# Fitting a helical minibinder to an S24 family peptidase

A surface made of short strands and loops poses a mixed chemical problem. A binder has to cover its nonpolar groups while supplying new partners for any polar groups that it cuts off from water. Here that surface belonged to an S24 family peptidase from Alcaligenes, possibly a single domain of the protein, and the binder was a helical miniprotein of 63 residues.

Target sequence: MKSSEFLQHLMDKAKDNPNSLARKSNVPQSTIFRFVTGTSKEPRLSTLEKIARVYGVPVETFLNDQARRAYLFRNDEGSDLQEIGHAPPSSLVPVVSIAKLGDNGWYNDAEAGSDGYIAHFSDDPDAYALLVKGDSMFPAIRSGWYVIVEPNHVPMGGEYVAVHLKNDKKMVKEFLFKTPAEIHLQSINGQERLTLQATDIISMHPVTAVVSPRKHKLLP

Starting binder: SNEDVVGLIVSLARHGFSIEKIIDTIKKLLDPGAIEFYRERLIENASPYLSEEEIEELKRELS

All structures were computed, and every effect on binding was a prediction drawn from the modelled interface, with nothing measured. Each variant was made from the best design so far, called the template, and compared with it. The starting binder could not be placed reliably on the target.

## The binder's helices and the target's backbone

Y49F, in the binder's third helix, left predicted binding about the same and was not kept. The substitution removed a hydroxyl and preserved the aromatic ring. Neither version had a dependable position on the target, so there were no contacts to interpret.

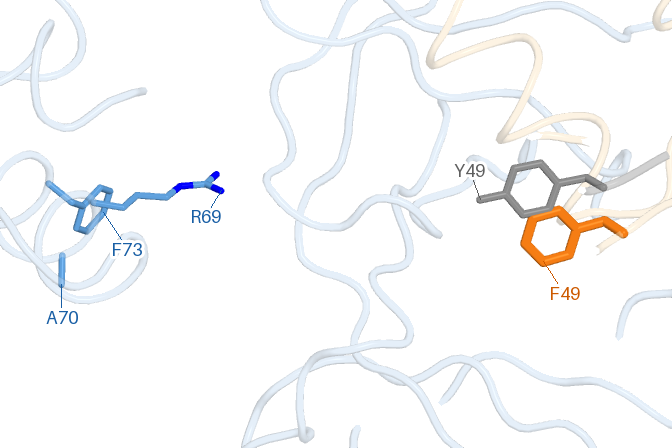
Y49F is shown with the old side chain in gray, the new one in orange, and target residues Arg69, Ala70 and Phe73 in blue. The close-ups each come from a single predicted structure, whose polar contacts are dashed; the text goes by what most predictions agree on, which may be fewer bonds.

With L12H in the first helix and K28E in the second, the modelled interface deteriorated. The pair made a nonpolar position more polar and reversed a charge. Placement remained uncertain, neither substitution could be blamed individually, and both were dropped.

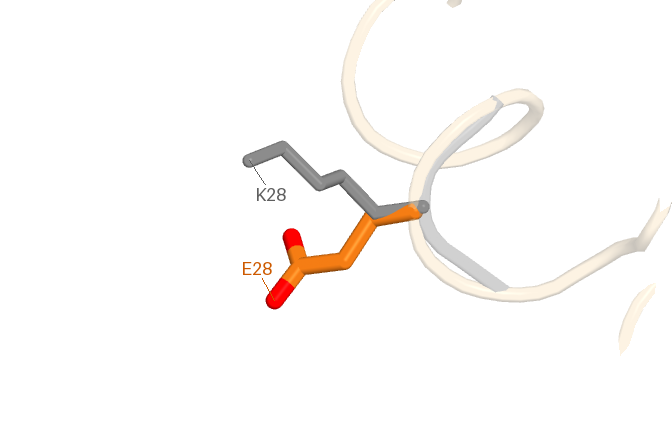
K28E is shown with the old binder laid onto the new pose and no target residue near enough to draw.

Combining R14A in the first helix with K21Y in the second was predicted to weaken binding. Both removed a positive charge, but without a trustworthy pose, contacts could not explain the decline. The starting binder remained the template.

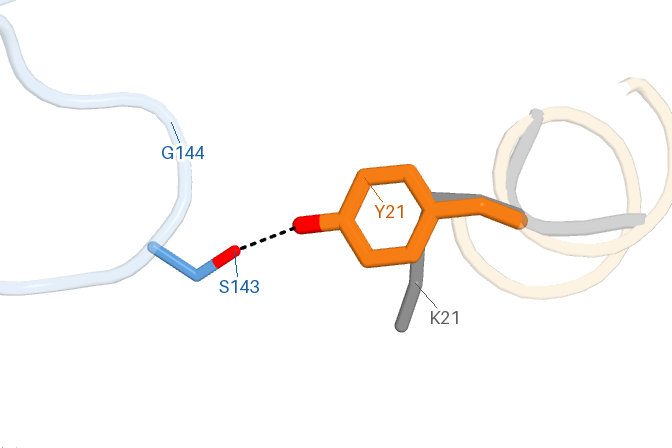
K21Y appears beside target Ser143 and Gly144, with the old binder laid onto the new pose.

S11R, in the first helix, improved the modelled interface, and this variant became the template. The binder now had a defined pose, in which Arg11 hydrogen-bonded to the backbone of target Ser90, Leu92, Ser122 and Asp124 and rested against Ser90 and Pro94. Arginine reaches much farther than serine and ends in a group rich in hydrogen-bond donors. It probably anchored the binder by linking stretches of target backbone that lay far apart in sequence.

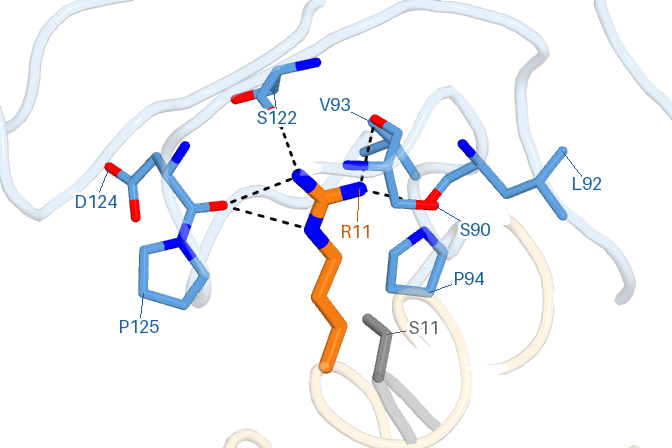
S11R is shown among target residues including Ser90, Leu92, Pro94, Ser122 and Asp124.

## Around target Pro94 and Leu219

K21Y on its own made little difference to predicted binding and was not adopted. Binder Lys21 had only grazed target Asp115 and Leu219, whereas tyrosine lay against Gly113 and Leu219. Closer contact thus brought no evident benefit. The result also cast some suspicion on R14A in the earlier pair, although the template had changed in between.

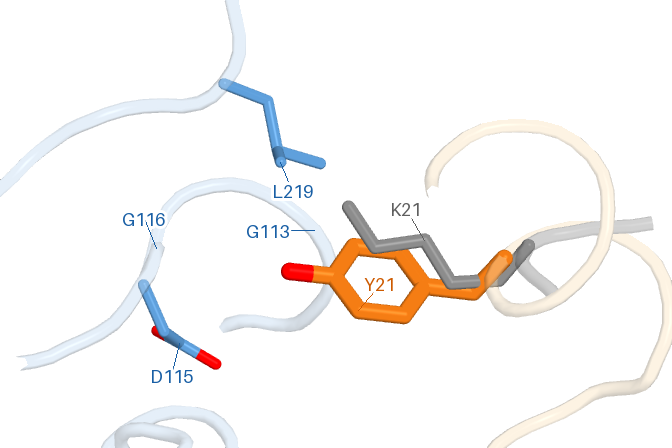
K21Y is shown with target Gly113, Asp115, Gly116 and Leu219.

The modelled interface was essentially unchanged by L12I, so the template kept its leucine. Both side chains leaned on target Pro94. These isomers differ in where they branch, and the proline ring appeared to accept either nonpolar shape.

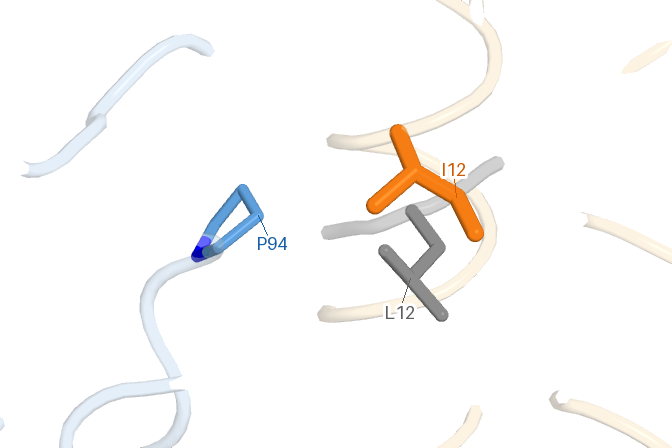
L12I is shown next to target Pro94.

Together, L12M and T25S were predicted to strengthen binding, and both were carried forward. Binder Met12 retained the contact with target Pro94, while Ser25, in the second helix, settled against target Leu219, which threonine had only brushed. The pose shifted, and Phe17 in the binder's loop also reached Pro94. A flexible methionine and a smaller serine may have allowed a closer fit, but their contributions were not separated.

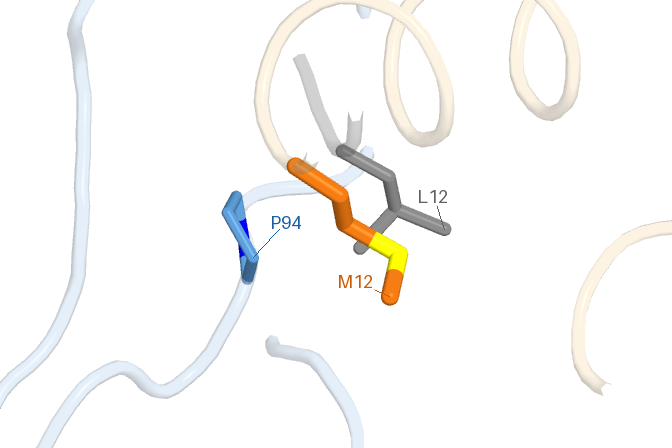
L12M is shown next to target Pro94.

K28Y improved the modelled interface greatly and entered the template. Binder Lys28 had touched target Pro220, whereas tyrosine covered both Leu219 and Pro220. A broad aromatic ring plausibly suited these nonpolar side chains better than a slender, charged one.

The binder also moved, rearranging hydrogen bonds along its first helix. Asp4 gained packing and a hydrogen bond with target Ser90, replacing backbone-mediated bonds with Ser90 and Ser91. Arg11 exchanged its bond to the backbone of target Ser90 for one to Ser91. Some of the benefit may therefore have arisen well away from the substitution.

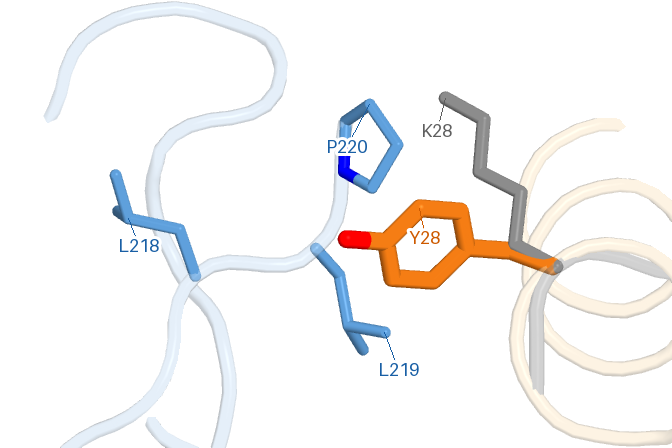
K28Y appears with target Leu218, Leu219 and Pro220, with the old binder laid onto the new pose.

## The first helix at the target's strands, and the outlying third helix

L8K, in the first helix, was predicted to weaken binding sharply and was discarded. Binder Leu8 had nestled against target Leu92, Pro94 and Tyr117, a largely nonpolar patch on the strands. With lysine, the binder could no longer be placed reliably. The likely difficulty was the cost of taking a charged group out of water without giving it a partner.

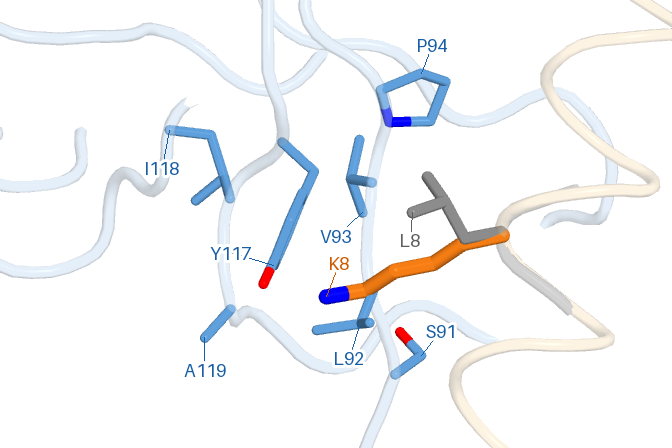
L8K is laid onto the earlier design's pose, among target residues including Leu92, Pro94 and Tyr117.

When D4E and L8M were made together, the modelled interface deteriorated markedly, and the template stood. Binder Asp4 had hydrogen-bonded to target Ser90 and touched Ser90, Ser91 and Leu92, but the longer glutamate kept only the Leu92 contact. Met8 retained the partners of Leu8. As the pose shifted, binder Met12 lost a contact it had by then acquired with target Leu219, and binder Leu29 parted from target Tyr117. Both substitutions looked conservative, and either or both could have disturbed the fit.

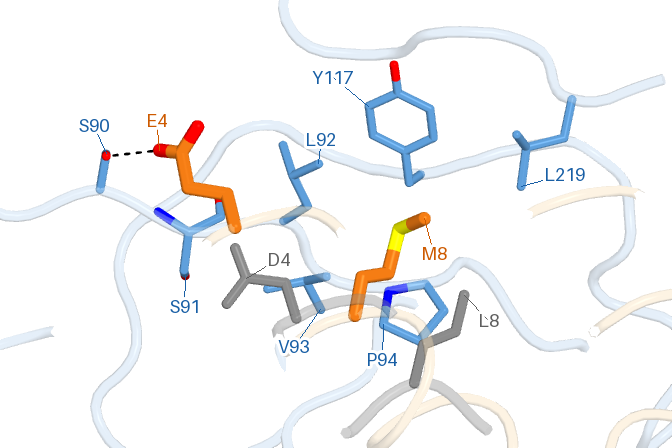
D4E and L8M are shown with target residues including Ser90, Ser91, Leu92, Pro94 and Tyr117.

Y38I, in the third helix, weakened predicted binding and was set aside. Neither tyrosine nor isoleucine touched the target consistently, so contacts did not explain the result. An effect on the binder's own fold was one possibility.

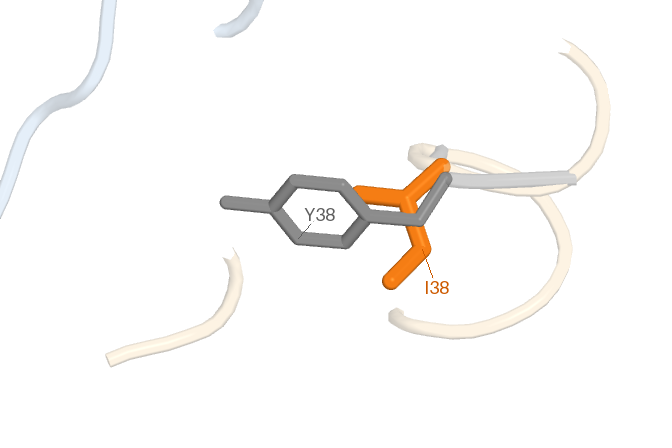
Y38I is shown with the old binder laid onto the new pose and no target residue within drawing range.

V5D, in the first helix, caused a large deterioration in the modelled interface and was not retained. Valine and aspartate alike only skimmed target Leu92. However, the binder shifted, its Asp4 lost both packing and the hydrogen bond with target Ser90, and its Arg11 lost the bond to target Ser91. An added charge beside the acidic Asp4 and near a target leucine may have unsettled this end of the helix, even though the direct contact was marginal.

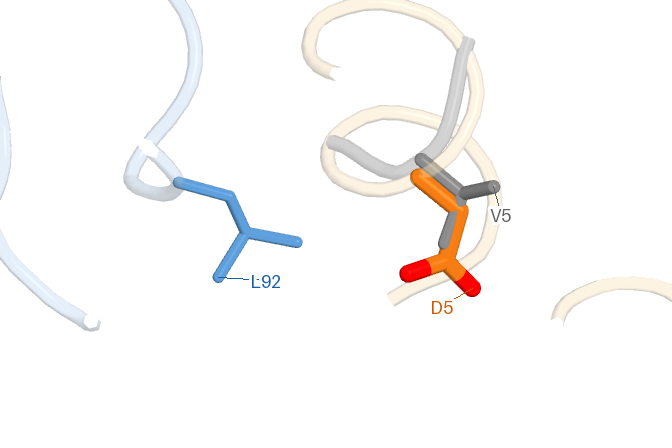
V5D appears beside target Leu92, with the old binder laid onto the new pose.

For M12R, predicted binding was far weaker, and methionine stayed. Arginine preserved the contacts with target Pro94 and Leu219 and added a salt bridge to target Asp115, as did binder Lys21. Yet the pose moved: binder Asp4 traded its Ser90 packing and hydrogen bond for the earlier backbone-mediated bonds, and Arg11 lost its bond to target Ser91. The new salt bridges apparently could not offset this rearrangement, or the cost of a charge beside nonpolar groups.

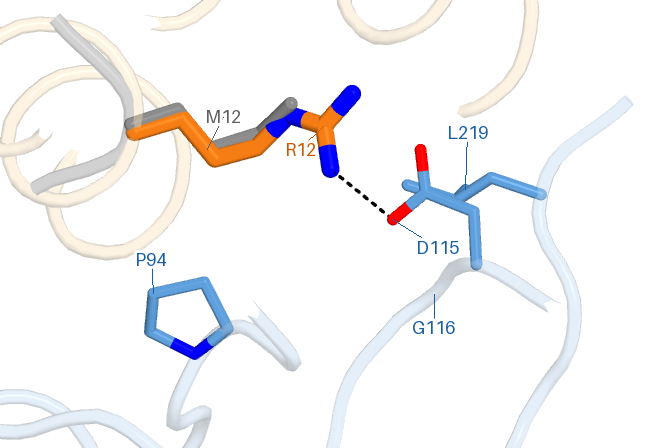
M12R appears with target Pro94, Asp115, Gly116 and Leu219, with the old binder laid onto the new pose.

The modelled interface deteriorated severely with L8V, which was rejected. Leucine had spanned target Leu92, Pro94 and Tyr117, while the valine variant had no dependable pose. Valine is nonpolar too, but it is shorter and less favorable in a helix. This position therefore seemed to need a particular reach and shape as well as hydrophobicity.

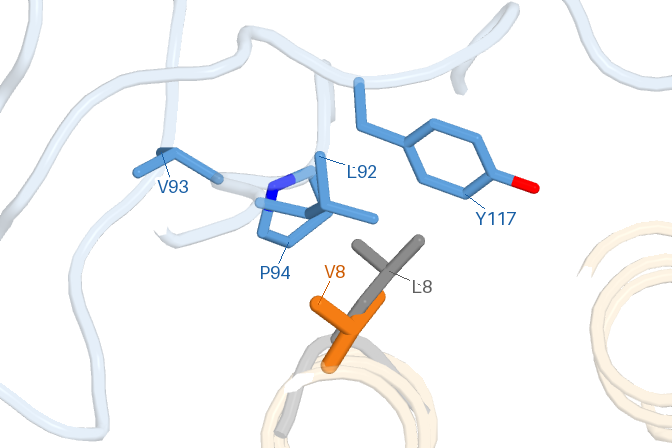
L8V is shown with target Leu92, Val93, Pro94 and Tyr117.

M12K was predicted to weaken binding greatly, leaving the template unchanged. Methionine's contacts with target Pro94 and Leu219 gave way to an uncertain placement of the whole binder. Taken with the arginine variant and the tolerance of leucine and isoleucine, this suggested a preference for nonpolar side chains. The earlier histidine variant agreed, though it had also carried K28E.

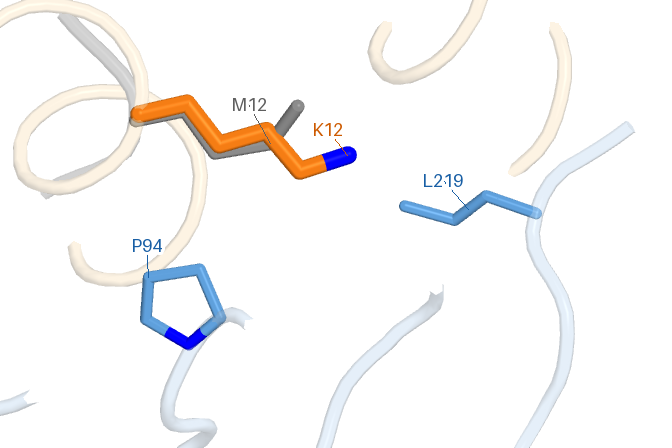
M12K is laid onto the earlier design's pose, beside target Pro94 and Leu219.

## The second and third helices

Pairing S25D with Y38E made the modelled interface deteriorate steeply, and neither was kept. Binder Ser25 had rested on target Leu219 and Tyr38 had lacked a consistent target partner, while the new variant had no reliable pose. Aspartate may have been poorly suited to the leucine surface. However, replacing Tyr38 alone had already been unfavorable, so the loss could not be assigned to S25D.

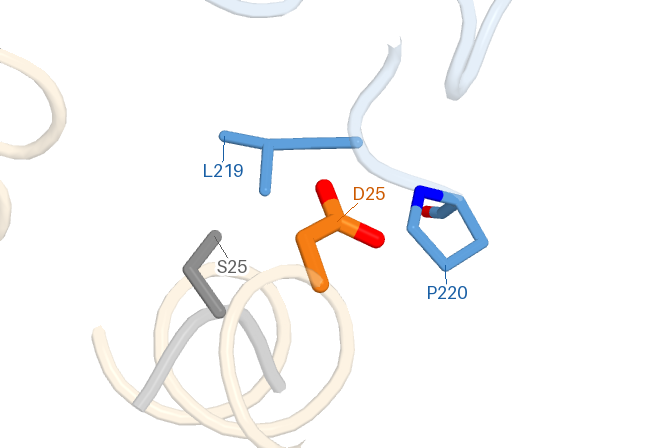
S25D is laid onto the earlier design's pose, beside target Leu219 and Pro220.

F37S, in the third helix, had no appreciable effect on predicted binding and was not carried forward. Neither side chain made a lasting contact with the target. Unlike its neighbor Tyr38, this aromatic residue appeared dispensable to the modelled interface.

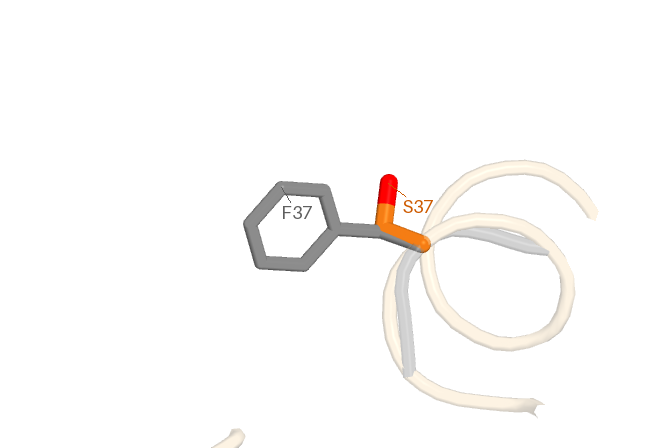
F37S is shown with the old binder laid onto the new pose and no target residue close enough to draw.

## The interface as a whole

The best design carried S11R, L12M, T25S and K28Y. Its interface was confidently modelled, and its predicted binding was far stronger than that of the starting binder.

Final binder: SNEDVVGLIVRMARHGFSIEKIIDSIKYLLDPGAIEFYRERLIENASPYLSEEEIEELKRELS

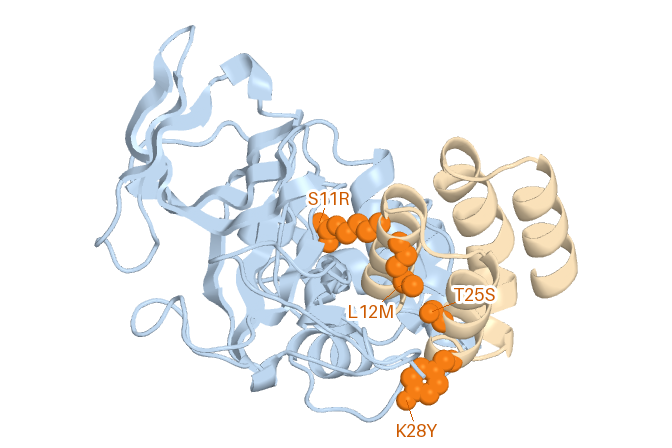
The final complex is shown with the target in pale blue, the binder in pale orange, and side chains that differ from the start as orange spheres.

The predictions favored a nonpolar center over target Leu92, Pro94, Tyr117 and Leu219. On the binder, this meant leucine at position 8 and a nonpolar side chain at 12, with Met12 and the small Ser25 favored as a pair. An aromatic tyrosine at 28 covered target Leu219 and Pro220. Binder Phe17 rested on target Pro94 and Val96, and binder Leu29 on Tyr117 and Leu219, although neither was varied.

Around that center, the predictions favored well-placed polar groups, chiefly Arg11 reaching the target's backbone, along with Asp4 bonding to target Ser90. Binder Arg14 formed a salt bridge with target Asp126 and bonded to the backbone of Pro125, while binder His15 bonded to the backbone of Asp126 and touched Tyr128. Neither was tested alone. Binder Lys21 reached the backbone of target Pro220, though an earlier template had tolerated tyrosine there.

The predictions argued against positive charge at binder positions 8 and 12, shortening Leu8 to valine, aspartate at 5, and replacing Tyr38. They also disfavored the pairs D4E with L8M and S25D with Y38E. Overall, they favored preserving the nonpolar fit and its surrounding hydrogen bonds over gaining salt bridges at their expense.